# Minibinder substitutions against an HPr domain-containing protein

The surface covered by the binder was a largely nonpolar patch formed by two helical stretches of the target, with alanine, methionine, leucine and isoleucine side chains bordered by a few charged ones. The target was an HPr domain-containing protein from unclassified Candidatus Omnitrophota, and the sequence used may be one domain of it. All structures and outcomes here came from a structure prediction model, with no experimental check.

Target sequence: MKVKKKMRVRAKLGLHARPAAMFVEAANKFISKIRVRKDDLVVDGKSILNILMLGVECGDEILVEAEGEDAHQAVETLQEIVDKEDV

Starting binder, 64 residues: SYFTPEDERRISSLLKILHRIERSGIVSEEEIRELKEIASRLEDEAMRRQFEEKIDELEARLNQ

A model of the two together, with the target as the first chain:
């Protein structure tokens, strides 16, 4: 099963250290492979350094792809984290 | 918890330097020293190891 969803980052400082760690911690709890795309870059969503190097800022749109048996739940959970503003 | 405020600032400083290196495609010995100094102060061990590995990759590029 492959699920893709566009997500707009709401955190004031973007996917900086704390929200990136929250995202990666959550992603690592799922069996699905997780990929995150910003513009032409695609990175492993389970690697915190890869997420940080992506340079996602507040208001940026990312495409989150999950592939595996728990892909739908993975995308729903990651959407909730990306929606947080006060991180 | 995830990171101390001090580590968040260190990570931000590291990323600023790393992104500039990526945009220029050029890394200097001074930049490598600065990256190593900041990374060595990271309290989070996993994060420190990941940055140190990245810095080692960049240092290898500098030498040949």
């Amino acid at each position: 099963m492959k699920v893709k969803k566009k997500m707009r980052v709401r955190a004031k400082l973007g996917l900086h250290a704390r929200p990136a760690a929250m995202f990666v911690e959550a992603a690592n709890k799922f069996i699905s492979k997780i990929r995150v795309r910003k513009d032409d870059l695609v990175v492993d969503g389970k690697s915190i350094l890869n997420i940080l190097m992506l340079g996602v800022e507040c208001g940026d749109e990312i495409l989150v792809e999950a592939e595996g048996e728990d892909a739908h739940q993975a995308v729903e959970t990651l959407q909730e984290i990306v929606d947080k503003e006060d991180v | 918890s995830y990171f101390t405020p001090e580590d968040e600032r260190r990570i931000s400083s590291l990323l600023k330097i790393l992104h500039r290196i990526e945009r220029s495609g050029i890394v200097s010995e001074e930049e490598i020293r600065e990256l190593k100094e900041i990374a060595s102060r990271l309290e989070d061990e996993a994060m420190r190891r990941q940055f140190e590995e990245k810095i080692d990759e960049l240092e290898a590029r500098l030498n040949q």

At the outset, Tyr2 and Phe3 in the binder's N-terminal loop covered target Ala17, Arg18, Ala21, Met22 and Glu25. Binder helix 1 lay against target Leu52 and Met53, and helix 3 against Ile48, Leu49 and Leu52. Each candidate was made from the working design, meaning the best one so far, and compared with it. Substitutions always refer to the binder.

## 1. Q50Y

Gln50, in binder helix 3, only grazed target Ser47, Ile48 and Leu49. With tyrosine there, the candidate was far inferior by the score, and the starting binder remained the working design. The model could no longer place the binder with confidence, so no new contacts could be assigned. A bulky, rigid ring may have been hard to accommodate at this edge of the interface.

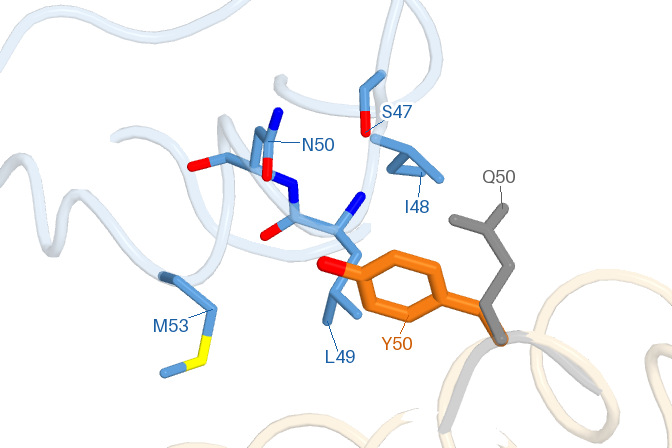
Q50Y laid onto the earlier design's pose near target Ser47, Ile48, Leu49, Asn50 and Met53, with the old side chain gray, the new one orange and target residues blue. Here and below, any dashes link polar atoms that lie close in one sampled model; some don't hold up in repeat predictions, and the text doesn't count them.

## 2. S1P + H19I

Ser1, at the tip of the binder's loop, had no lasting target contact. His19, in helix 1, rested against target Met53 and hydrogen-bonded to its backbone. The pair of substitutions was predicted to boost binding, and this candidate became the working design.

Pro1 also made no lasting contact, while Ile19 kept the contact with Met53 without the hydrogen bond. A branched hydrocarbon plausibly suited the flexible, nonpolar methionine side chain. However, proline may have stiffened the N-terminus, and the gain could not be assigned to either substitution alone.

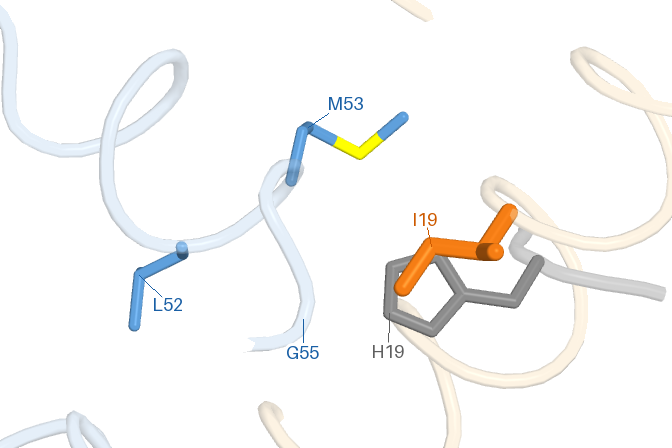
H19I beside target Leu52, Met53 and Gly55.

## 3. E22Q

In the working design, Glu22 of helix 1 only brushed target Met53. The modelled interface improved with glutamine, and E22Q was carried forward along with S1P + H19I. Gln22 settled against Met53. Glutamine has the reach of glutamate without its charge, which probably made it less costly to shield from water beside a nonpolar residue.

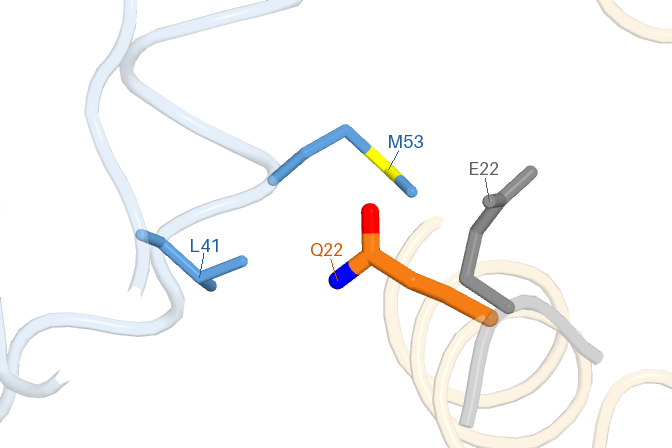
E22Q with target Leu41 and Met53.

## 4. I19R

Ile19 was one of the helix 1 residues surrounding target Met53. The arginine candidate underperformed by a wide margin in silico and was dropped.

Arg19 formed a hydrogen bond to the backbone of target Leu52 but no longer lay against Met53. Binder Gln22 also lost Met53, and binder Ile11 lost the contact it had in the working design with target Ala17. The long, charged side chain seems to have disturbed the seating of helix 1, at a cost the hydrogen bond did not repay.

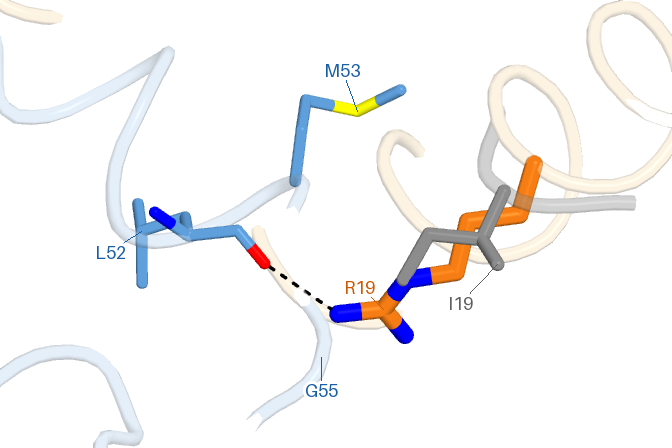
I19R near target Leu52, Met53 and Gly55.

## 5. E6D

Glu6, early in binder helix 1, had no persistent contact with the target. Shortening it to aspartate left the score essentially level, and the working design was kept. Asp6 stayed clear of the target too, as might be expected when one acid replaces another away from the interface.

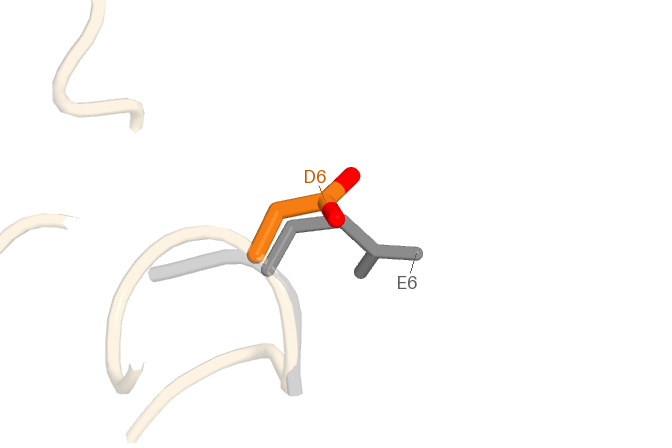
E6D, with no target residue close enough to be drawn.

## 6. I19R + K54R

Binder Ile19 lay against target Met53, and Lys54 in helix 3 lay against target Leu49. With arginine at both positions, the modelled interface deteriorated sharply, and neither substitution was retained.

Arg19 touched Met53 and hydrogen-bonded to the Leu52 backbone. Arg54 kept the Leu49 contact and added a hydrogen bond to target Asn50. Even so, binder Ile11 and Gln22 again lost Ala17 and Met53, respectively. Since I19R alone had caused a large setback, it was the likelier culprit, and the added hydrogen bond brought no rescue.

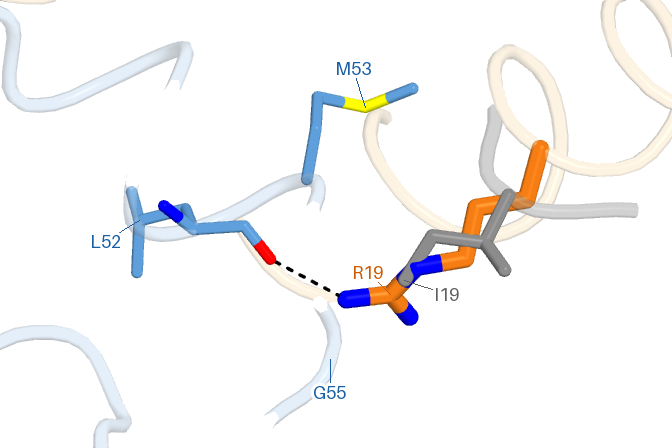
I19R, from I19R + K54R, with target Leu52, Met53 and Gly55.

## 7. I19R + L35A

This candidate replaced Ile19, which touched target Met53, and Leu35 in binder helix 2, which had no regular target contact. It was predicted to diminish binding greatly and was set aside.

Arg19 again reached Met53 and the Leu52 backbone, Ala35 stayed away from the target, and binder Gln22 lost Met53. A smaller residue at 35 might have loosened the binder's own fold, but that effect was not isolated. Every Arg19 candidate had cost the Gln22 contact, suggesting that arginine disrupted the arrangement around Met53.

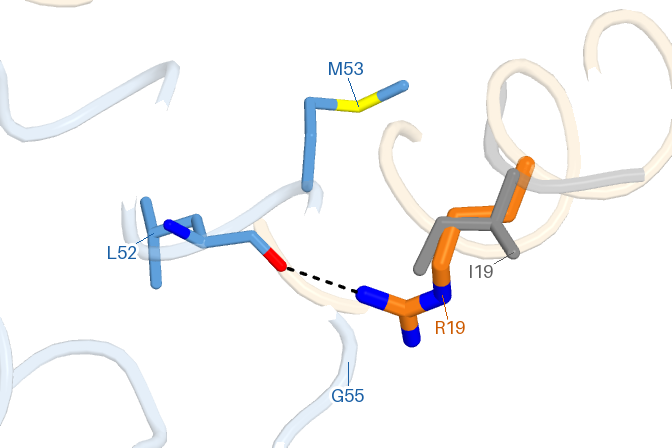
I19R, from I19R + L35A, next to target Leu52, Met53 and Gly55.

## 8. I11A + F51V

Ile11 in binder helix 1 touched target Ala17, and Phe51 in helix 3 sat against target Leu49. Making both smaller gave a candidate that was far inferior by the score, so the working design stood. No reliable binding arrangement emerged. The lost nonpolar bulk may have left gaps at the interface or within the binder, though the share of each substitution was unknown.

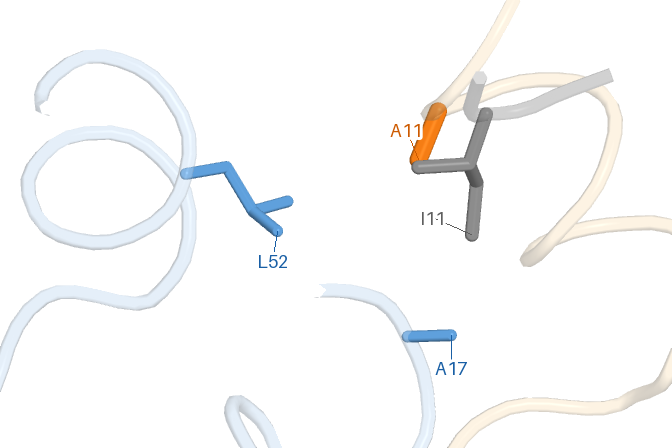
I11A with target Ala17 and Leu52.

## 9. R20K

Arg20 in helix 1 made no sustained target contact, unlike its neighbour Ile19. The lysine candidate performed about the same in silico and was not adopted. Lys20 likewise did not engage the target. Adjacent residues in a helix point in different directions, and this position probably faced solvent, where either positive side chain would serve.

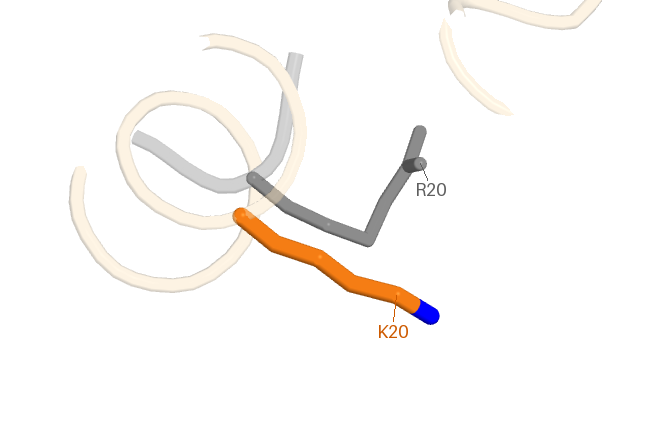
R20K, with no target residue near enough to appear.

## 10. K54L

Lys54 in helix 3 rested against target Leu49. Leucine here was predicted to diminish binding substantially, and lysine was retained. Leu54 still touched Leu49, so the contacts did not explain the drop. One possibility is that this position suited a long chain with a charged tip, able to lie along the target leucine while ending in water.

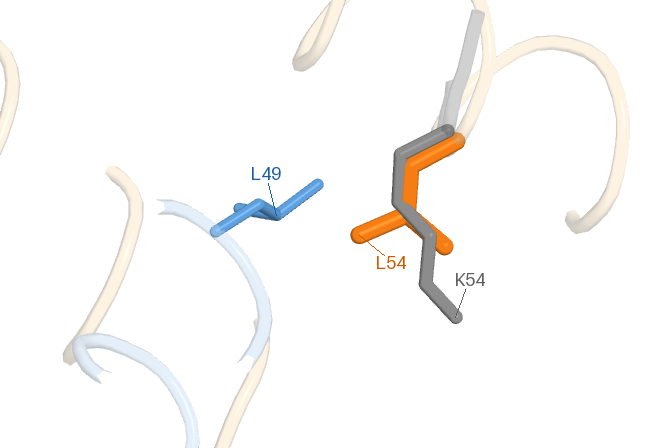
K54L beside target Leu49.

## 11. I26E + K54R

Ile26, in the binder loop after helix 1, had no stable target contact, while Lys54 touched target Leu49. The modelled interface was about as good after these substitutions as before, and the working design did not change.

Glu26 remained out of contact, Arg54 only skimmed Leu49 and Met53, and binder Phe3 lost target Ala21. Arginine, long and positive like lysine, thus appeared tolerable at 54, although an offsetting effect from I26E could not be excluded.

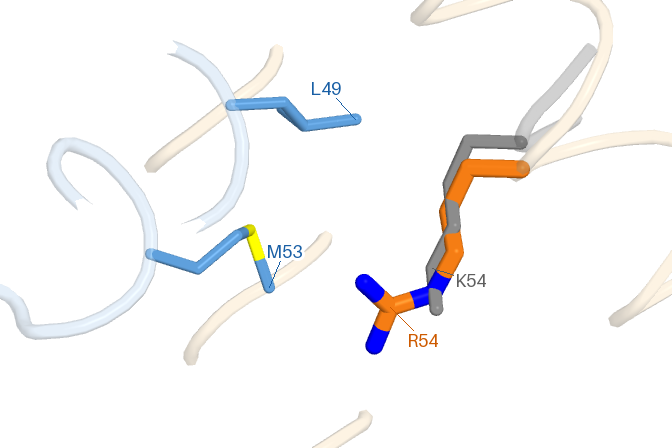
K54R with target Leu49 and Met53.

## 12. L18F

Leu18 in helix 1 sat against target Met53. The phenylalanine candidate badly underperformed the working design in silico and was discarded.

Phe18 kept the Met53 contact, but binder Ile19 and Gln22 both lost theirs, and Ile11 lost target Ala17. Aromatic rings often pair well with methionine, yet here the larger side chain probably crowded the site and displaced the rest of the helix.

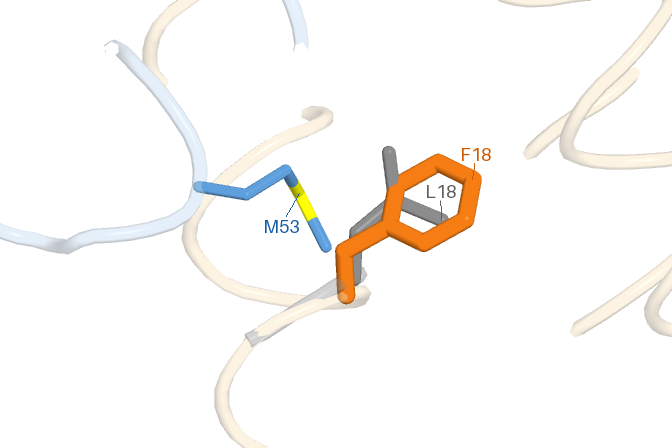
L18F against target Met53.

## 13. L15D + L18I

Binder Leu15 contacted target Leu52 and Met53, and Leu18 contacted Met53. This combination proved far inferior by the score and was not kept. The model found no dependable placement for the binder. Burying an aspartate charge against leucine and methionine would be costly, making L15D the likelier cause. Isoleucine's different branching could also have mattered, and the two were not tested separately.

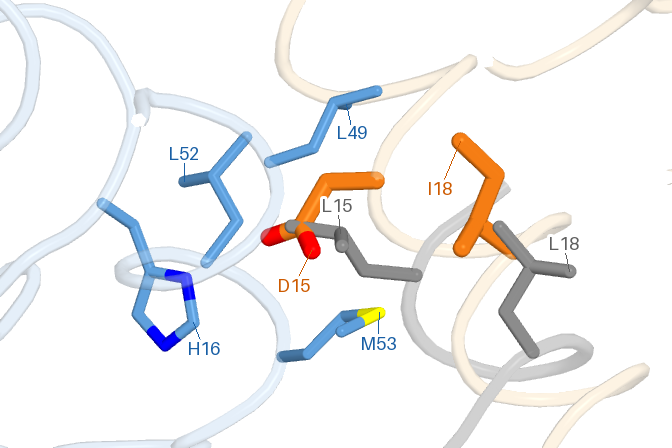
L15D + L18I near target His16, Leu49, Leu52 and Met53.

## 14. Q50D

In the working design, Gln50 of helix 3 lightly touched target Ile48 and Leu49. Aspartate made no appreciable difference to predicted binding, so glutamine stayed. Asp50 lay against Leu49, a closer contact that brought no evident gain. Together with Q50Y, this suggested that the position accepted modest polar side chains more readily than a large ring.

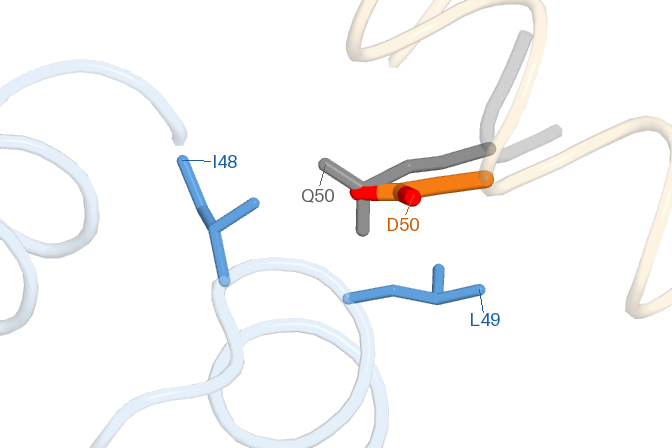
Q50D with target Ile48 and Leu49.

## 15. Y2K

Tyr2, in the binder's N-terminal loop, covered target Ala21, Met22 and Glu25 and hydrogen-bonded to Glu25. The modelled interface deteriorated with lysine, and the candidate was passed over.

Lys2 held no lasting contact, even though it might have paired with the negative Glu25. Instead, binder Pro1 moved against Ala21, Met22 and Glu25. Proline apparently made only a partial replacement for tyrosine, which offered both a broad ring and a hydrogen-bonding hydroxyl.

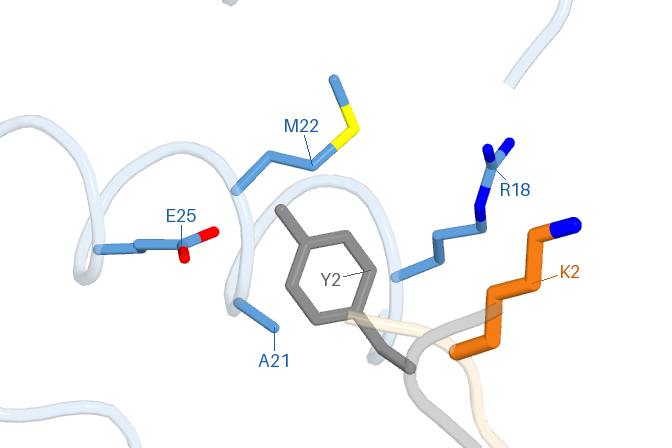
Y2K near target Arg18, Ala21, Met22 and Glu25.

## 16. Q22N

Gln22 in helix 1 lay against target Met53. The asparagine candidate was inferior by the score, leaving the working design in place. Asn22 hardly reached Met53. It has the same neutral amide on a chain one carbon shorter, so the position seemed to need length as well as neutrality.

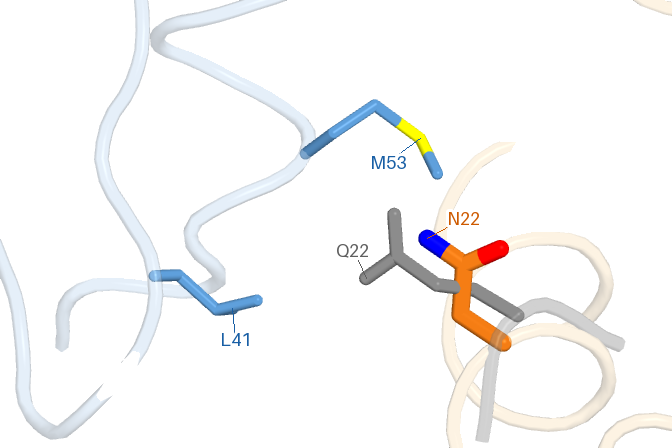
Q22N with target Leu41 and Met53.

## The resulting design and the target's preferences

The best design carried S1P + H19I + E22Q. It was far superior to the starting binder by the score, and its interface was predicted with confidence.

Final binder sequence: PYFTPEDERRISSLLKILIRIQRSGIVSEEEIRELKEIASRLEDEAMRRQFEEKIDELEARLNQ

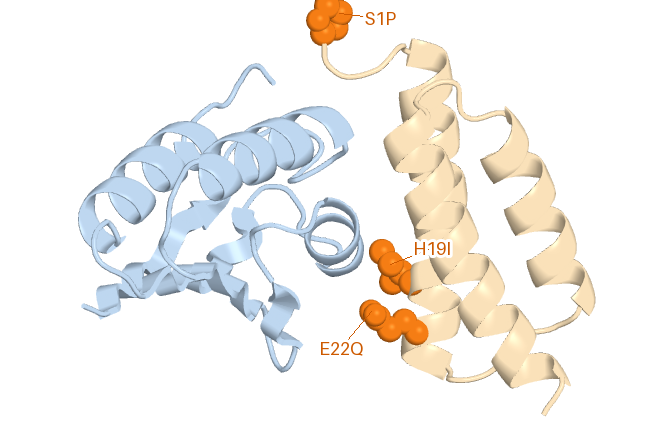
The whole final complex, with the target pale blue, the binder pale orange and the side chains that differ from the start as orange spheres.

The predictions favored a close, mostly nonpolar fit around target Met53. On binder helix 1, that meant Leu15, which also touched Leu52, along with Leu18, Ile19 and the long, neutral Gln22. They favored Tyr2 for covering target Ala21 and Met22 while hydrogen-bonding to Glu25.

The rest of the modelled interface was carried by binder Phe3 against target Ala17, Ala21 and Ile48, Ile11 against Ala17, Met47 against Ile48, and Phe51 and Lys54 against Leu49. Phe3 and Met47 were never varied, so their requirements remained untested. Position 54 appeared to prefer a long, positive side chain, while conservative swaps at the noncontacting positions 6 and 20 mattered little.

The predictions weighed against aromatic bulk at binder positions 18 and 50, arginine at 19, leucine at 54, lysine at 2, and a shorter or acidic residue at 22. They also disfavored shrinking Ile11 and Phe51 together, and the combination L15D + L18I. Overall, they favored keeping the nonpolar patch snugly covered over gaining hydrogen bonds at the expense of that fit.